The binder covers a largely helical surface of a HAD hydrolase-like protein from Campylobacterales, where aromatic and aliphatic side chains lie beside loops that carry several glutamates. It is a nanobody (VHH), and all three of its complementarity-determining regions (CDRs) reach this surface. All structures and effects on binding described here come from computation, and none has been measured.

Target sequence: MINIENIKNIIFDFDGVILDSVELKTQSFAELFKEFTKNKVQELVKYHIQNCGISRYHKIQYFFENILCEEISDKEILNYAKLYSQLTKEKI

Starting nanobody: DVQLVESGGGLVHPGGSLRLSCAASGRSFSRYNMGWFRQAPGKDREFVAAIRRSDGSTYYADSVQGRFTISRDNDKNSVYLQMNSLKPEDTAVYYCAAVRAPLSMDDESQYVYWGRGTQVTVSS

The two are predicted to dock like this:
């Protein structure tokens, strides 16, 4: 049974079609890290789609440590998680 | 973690110049976008200048455009603010700040690391 949140998330896709919550979160990651190289951001999007049950904190950590191969602190992860949530809220 | 230490503040007469320095401790300085913010007594903290990590692009508040120049030296893990033609309204505590991937270079809420600040006083 589709709940109301899933219906709203599905509603907003390209050309006025409703996007699902996975698509909104995908767009939020892409916007959050738009300053980085497109192929690196696409790797994060692929990881995100394949790992829906993993928290945004872990996905942010994975982006820096595994995709970019750069250190990231817990303080930085928390800050990006806050910005990510703000971007996702604005798209609803 | 990154630690930021500002220096170079002081007392200067109107029309004078100062150069602020911000030294970063950490192996990853080149990965950070850097900004300068300032707070005058009784006022909100405001954006002054920023420099992008990727291409060195610079951003300035309208109030300092043409008078202040931000620069960075990745070999010395430092960012600088050259302040010329100083006015009494430039009197403030100046803060250095750093962030990896901001949505906006002039939004203080997006900066993760902050220095303690250095006082600049422009007075007769």

Residues are numbered sequentially along each chain, not by an antibody scheme. At the start, CDR1 meets target E70, E71 and E76, CDR2 reaches target E35, and CDR3 stretches across target F36, F64, Y80 and their neighbors. Each mutant is made from, and compared with, the best design so far, called the working design.

A101F, in CDR3, is predicted to be harmful. The alanine rests against target F36 and Y80, and its backbone hydrogen-bonds to Y80. With phenylalanine the nanobody cannot be placed reliably, so the new contacts are unknown, but the ring may be too large for the space between these aromatics.

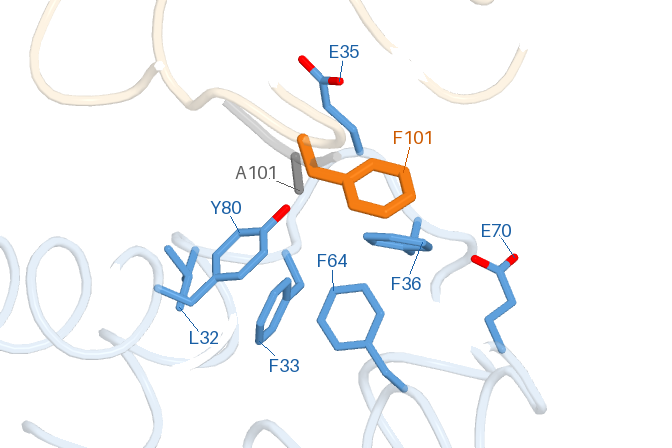
Close-up of A101F near target F36 and Y80, with the old side chain in gray, the new one in orange and target residues in blue. The close-ups each come from a single predicted structure, whose polar contacts are dashed; some don't hold up in repeat predictions, and the text doesn't count them.

R100H, one position earlier, gives a poorer predicted binder. The arginine lies against target F64 and Y80, forms salt bridges with E70 and E76, and hydrogen-bonds to the E71 backbone. The mutant has no dependable pose. Histidine is shorter and mostly uncharged, and probably cannot reach past the rings to pair with the acids.

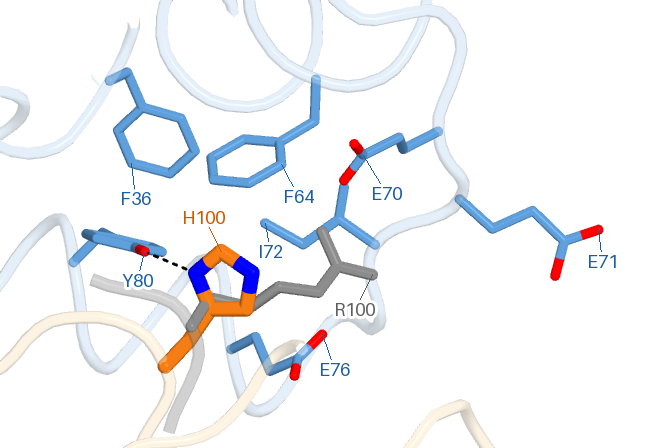
R100H among target F64, E70, E71, E76 and Y80.

Y32F+R100K underperforms in silico. In CDR1, F32 still touches target E76 but lacks the hydroxyl that hydrogen-bonded to it. K100 keeps most of the arginine's contacts, including the salt bridge to target E76, but loses the one to E70. Lysine's single amine may span two acids less readily than a broad guanidinium group, although either edit could account for the decline.

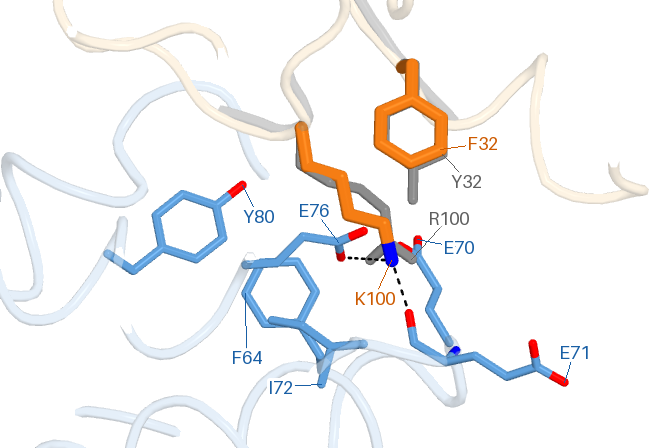
Y32F+R100K beside target F64, E70, E76 and Y80.

R52N, in CDR2, is predicted to be harmless, with essentially no change in binding. A salt bridge to target E35 gives way to a glancing contact, which suggests that this ion pair contributes little here. The working design keeps R52.

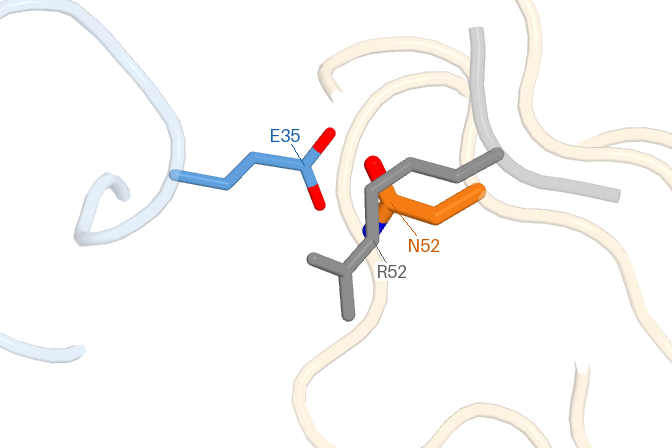
R52N next to target E35.

Y32T+L103N is predicted to diminish binding. Y32 had hydrogen-bonded to target E76, and L103 in CDR3 had nestled against target L32 and L87. No trustworthy pose emerges for the mutant. Threonine may be too short to reach the acid, and a polar amide is an unlikely partner for two leucines, but these effects cannot be separated.

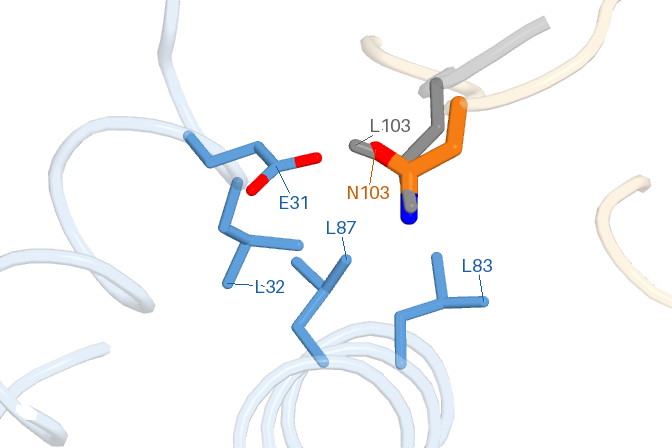
L103N near target L32, L83 and L87.

R53F+P102L outperforms the starting nanobody in silico and becomes the working design. In CDR2, R53 only grazed target F36, whereas F53 lies against target E35. Position 102 in CDR3 scarcely reaches E35 as either proline or leucine. Binder S54 gains packing and a hydrogen bond with target E35, and binder R31 now meets target F36. Meanwhile, binder R27 loses its salt bridge to target E71, and binder Y32 its hold on target E76. The gain may reflect this shift toward the loop bearing target E35 and F36, and neither edit can be credited alone.

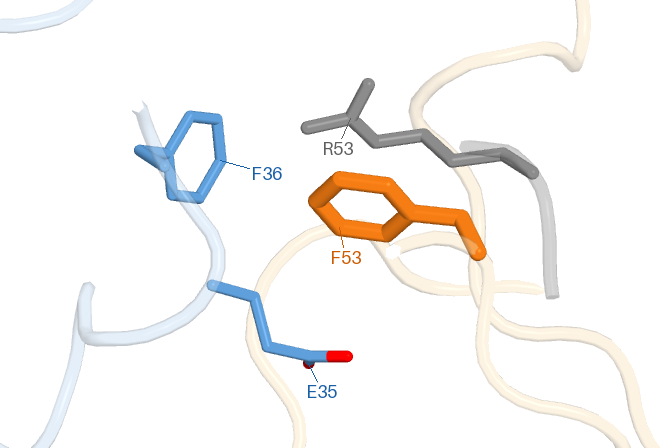
R53F beside target E35 and F36.

A101V is predicted to boost binding and is carried forward. In the working design, the alanine touches target L32, F33 and Y80. Valine keeps these contacts and the backbone hydrogen bond to Y80, and also reaches target F36. Together with the earlier phenylalanine result, this points to a hydrophobic pocket with room for a small branched side chain but probably not for a ring.

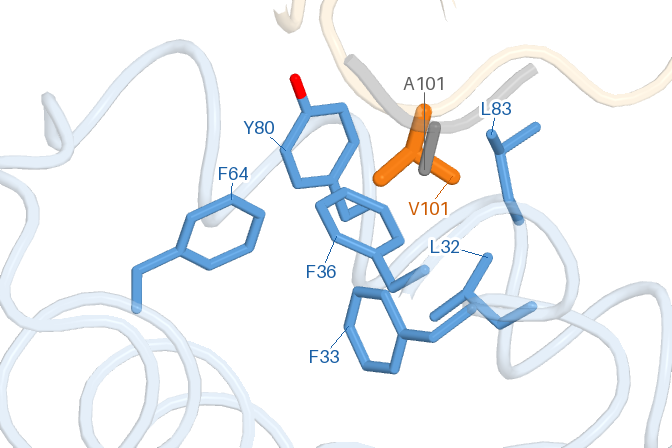
A101V among target L32, F33, F36 and Y80.

V99I+Q110D, both in CDR3, is predicted to be severely damaging. V99 had rested on target Y80 and Q110 on target L83, and the mutant's placement is too uncertain to show what replaces these contacts. Isoleucine could crowd the tyrosine, or aspartate could put a charge against the leucine at the cost of shedding water.

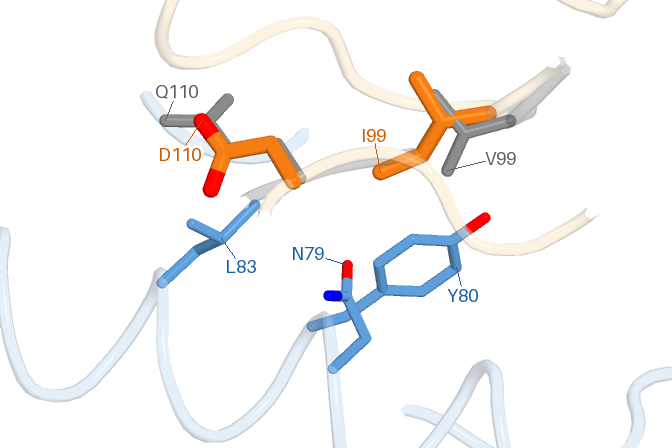
V99I+Q110D laid onto the earlier design's pose, with target N79, Y80 and L83.

With L103E, the nanobody is a poorer predicted binder. Glutamate retains the leucine's contacts with target L83 and L87 and forms a salt bridge to K34, but it also sits close to the negative charge of target E31. That repulsion and the cost of holding a carboxylate by a hydrophobic patch appear to outweigh the new ion pair.

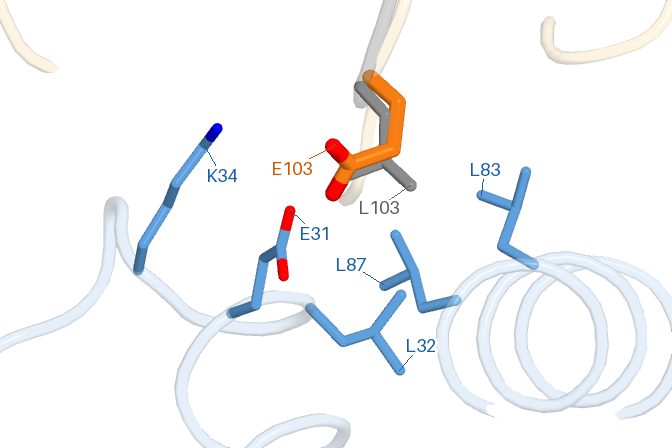
L103E with target E31, K34, L83 and L87.

Q110Y underperforms by a wide margin in silico. Tyrosine touches target L83, as glutamine did, and adds a hydrogen bond to target Q86. However, binder V101 loses its contact with target F36 and its backbone hydrogen bond to Y80. The larger ring may unsettle the rest of CDR3, although these changes do not fully explain so large a drop.

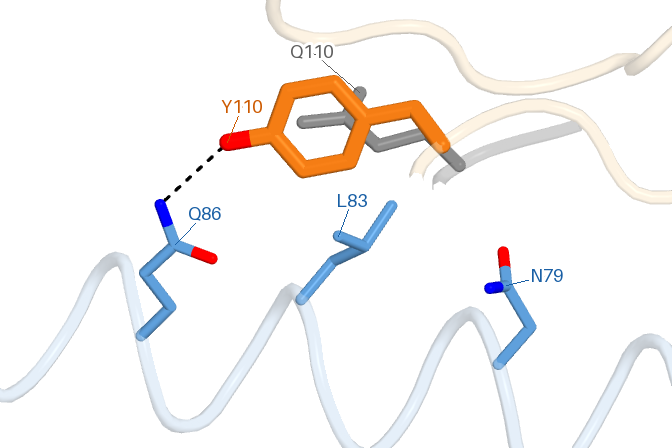
Q110Y near target N79, L83 and Q86.

N33Y+R100L is predicted to be very harmful. Position 33 in CDR1 hydrogen-bonds to target E35 with either side chain. L100 lies against target F36 and F64 and keeps a backbone hydrogen bond to Y80, but forfeits the salt bridges to E70 and E76 and the bond to the E71 backbone. Binder R31 also stops packing against target E70, and binder F53 against target E35 and F36. Losing the arginine's charge is a plausible cause, though the bulkier Y33 may contribute.

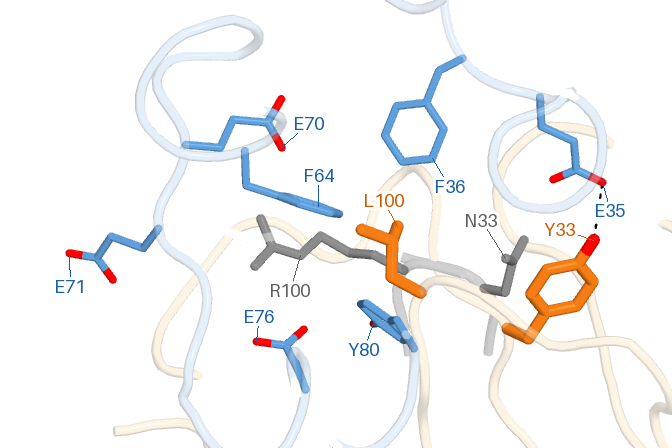
N33Y+R100L with target E35, F36, F64, E70 and E76.

V99T is predicted to be helpful and joins the working design. Threonine is close to valine in size, but its hydroxyl turns a nonpolar contact with target Y80 into a hydrogen bond. Binder V112 also comes to rest on that tyrosine, while binder V101 loses its backbone bond to it. The exchange seems favorable because it supplies a polar partner without adding bulk.

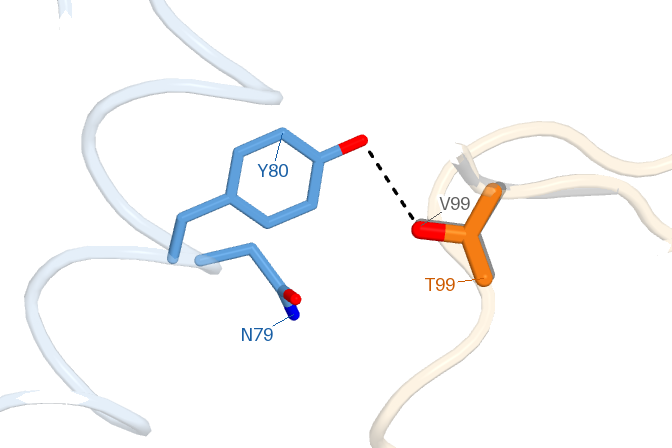
V99T beside target N79 and Y80.

F53N is predicted to be tolerated, with no clear gain or loss, so F53 stays. The ring had covered target E35 and F36, whereas asparagine makes no lasting contact. Binder N33 and R52 also lose their interactions with target E35, and binder L103 picks up target L32. Either that new packing compensates, or the contacts around E35 matter little.

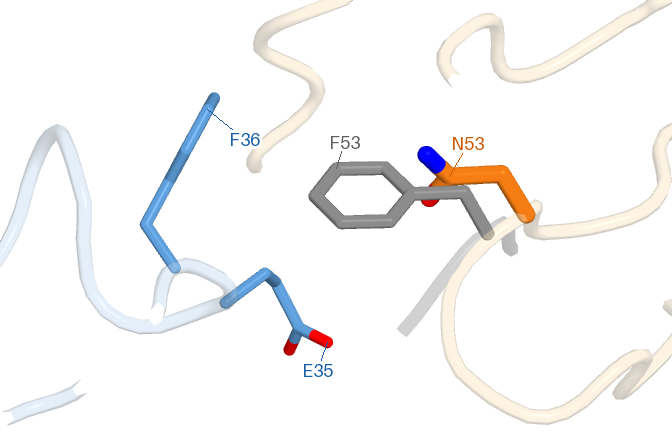
F53N next to target E35 and F36.

T99W+V112H, both in CDR3, yields a far poorer predicted binder. Tryptophan spreads over target E76, N79 and Y80 without the threonine's hydrogen bond. H112 keeps the valine's contacts with target K75 and N79 but not those with E76 and Y80. Binder R100 and V101 gain contacts with target F36 and L83, respectively, yet binder R31 loses its packing on target F36 and E70 and its salt bridge to E70. The added bulk may tilt the nanobody and draw CDR1 away.

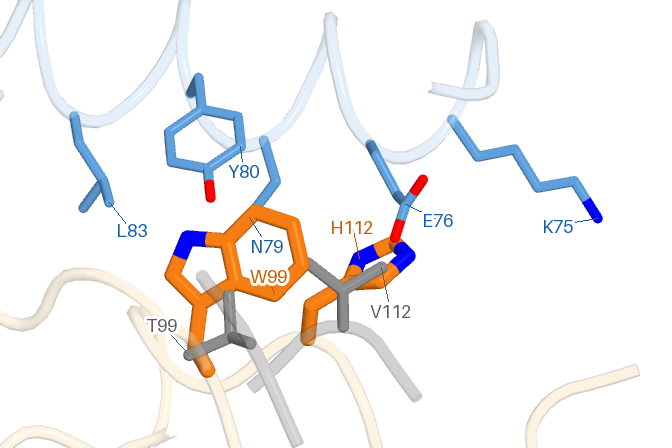
T99W+V112H along target K75, E76, N79 and Y80.

F53R, which restores the starting residue, leaves predicted binding about unchanged and is not adopted. Arginine touches target F36 but lacks the ring's contact with E35. Binder R31 leaves target F36, binder S54 loses its hydrogen bond to target E35, and binder L103 gains target L32. Phenylalanine thus looks dispensable in this background, which raises the possibility that P102L contributed to the earlier joint gain, although its contacts do not show how.

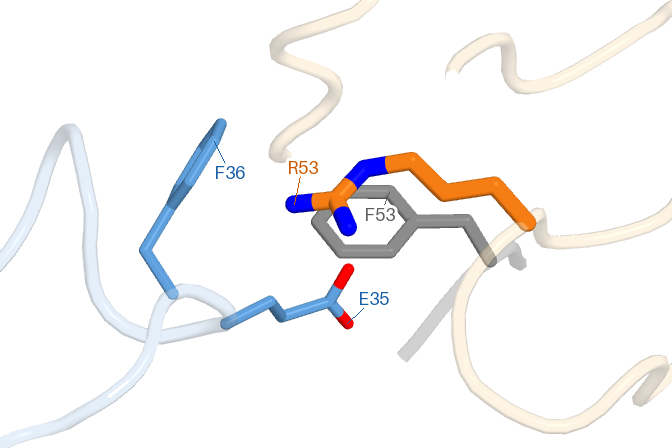
F53R with target E35 and F36.

Predicted binding diminishes with V112Y. Tyrosine still meets target K75, E76 and N79 but misses Y80, which valine reached. Hydrogen bonds from the binder S109 backbone to target N79 and from binder Y113 to target S73 also disappear. A compact side chain probably lets this stretch of CDR3 lie closer to the helix.

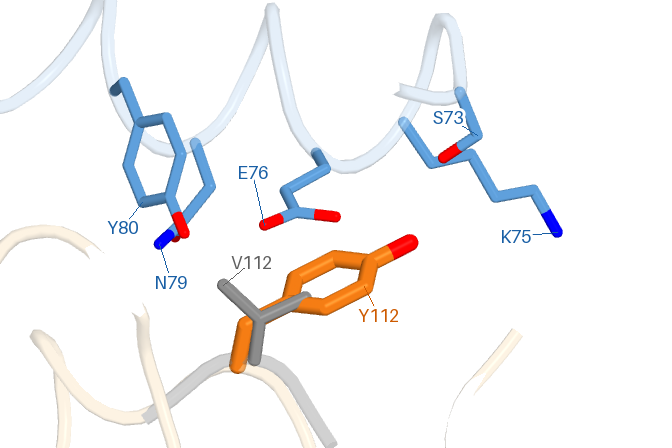
V112Y near target S73, K75, E76, N79 and Y80.

Y32W+R100L is predicted to be damaging. Position 32 only brushes target E76 before and after. L100 sits against target F64 and Y80 but again cannot supply the salt bridges to E70 and E76 or the bond to the E71 backbone. Binder R31, N33 and F53 lose contacts with target E70, E35 and F36, respectively. Both mutants containing R100L fare poorly, suggesting that hydrophobic contact cannot replace the arginine's polar interactions, though neither isolates the edit.

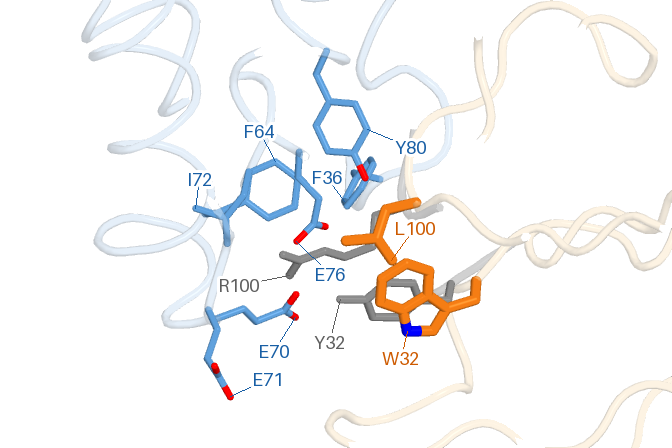
Y32W+R100L among target F64, E70, E71, E76 and Y80.

L102Y underperforms the working design in silico. Leucine hardly reached target E35, whereas tyrosine presses against K34 and E35. Binder Y32 regains its hold on target E76, and binder R100 its packing against target Y80. However, binder T99 loses its hydrogen bond to Y80, and target E35 loses a hydrogen bond from binder N33 and packing from binder R52. The new contacts apparently do not repay the disturbance to their neighbors.

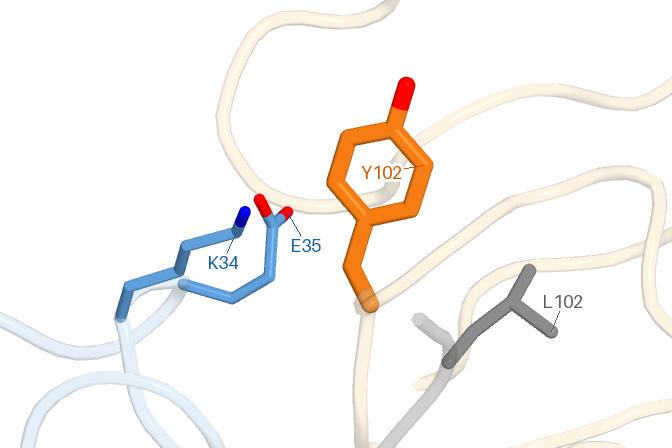
L102Y beside target K34 and E35.

R52H+L103Y is predicted to diminish binding sharply. R52 had formed a salt bridge with target E35 and L103 had touched target L87, but the mutant finds no reliable position on the target. Because R52N was tolerated earlier, suspicion falls more on the bulky tyrosine, although that result came from a different background and histidine may have its own cost.

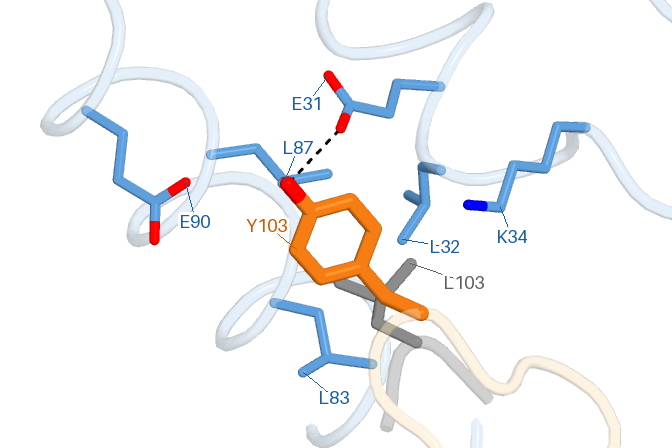
L103Y near target E31, L32, L83 and L87.

The best design overall carries R53F+V99T+A101V+P102L. It is a far better predicted binder than the starting nanobody, and its interface is modelled with confidence.

Final sequence: DVQLVESGGGLVHPGGSLRLSCAASGRSFSRYNMGWFRQAPGKDREFVAAIRFSDGSTYYADSVQGRFTISRDNDKNSVYLQMNSLKPEDTAVYYCAATRVLLSMDDESQYVYWGRGTQVTVSS

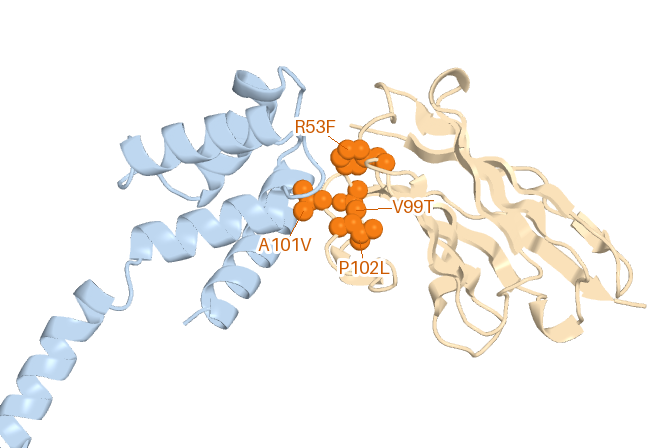
The whole final complex, with the target in pale blue, the binder in pale orange and the side chains of R53F+V99T+A101V+P102L as orange spheres.

The predictions favor a binder whose CDR3 fits closely around target Y80 and the adjoining hydrophobic surface while offering positive charge to the nearby acids. Arginine is preferred at binder position 100, where it lies against target F64 and pairs with both E70 and E76. Binder R27, R31 and Y113 support it along this acidic edge, though their roles rest on modelled contacts alone. Position 101 favors a small branched hydrophobe against target L32, F33 and Y80, and position 99 a small hydroxyl-bearing residue that can hydrogen-bond to Y80. Leucine at 103, glutamine at 110 and valine at 112 suit the target helix running from K75 to L87.

Around target E35 the predictions are more permissive, accepting asparagine at binder position 52 and asparagine or arginine at 53, while preferring leucine to tyrosine at 102. They disfavor replacing R100, putting a negative charge at 103, and introducing large aromatic side chains at 101, 110 or 112. On this surface, an extra hydrogen bond or salt bridge is not expected to help if it brings like charges together or dislodges the rest of CDR3.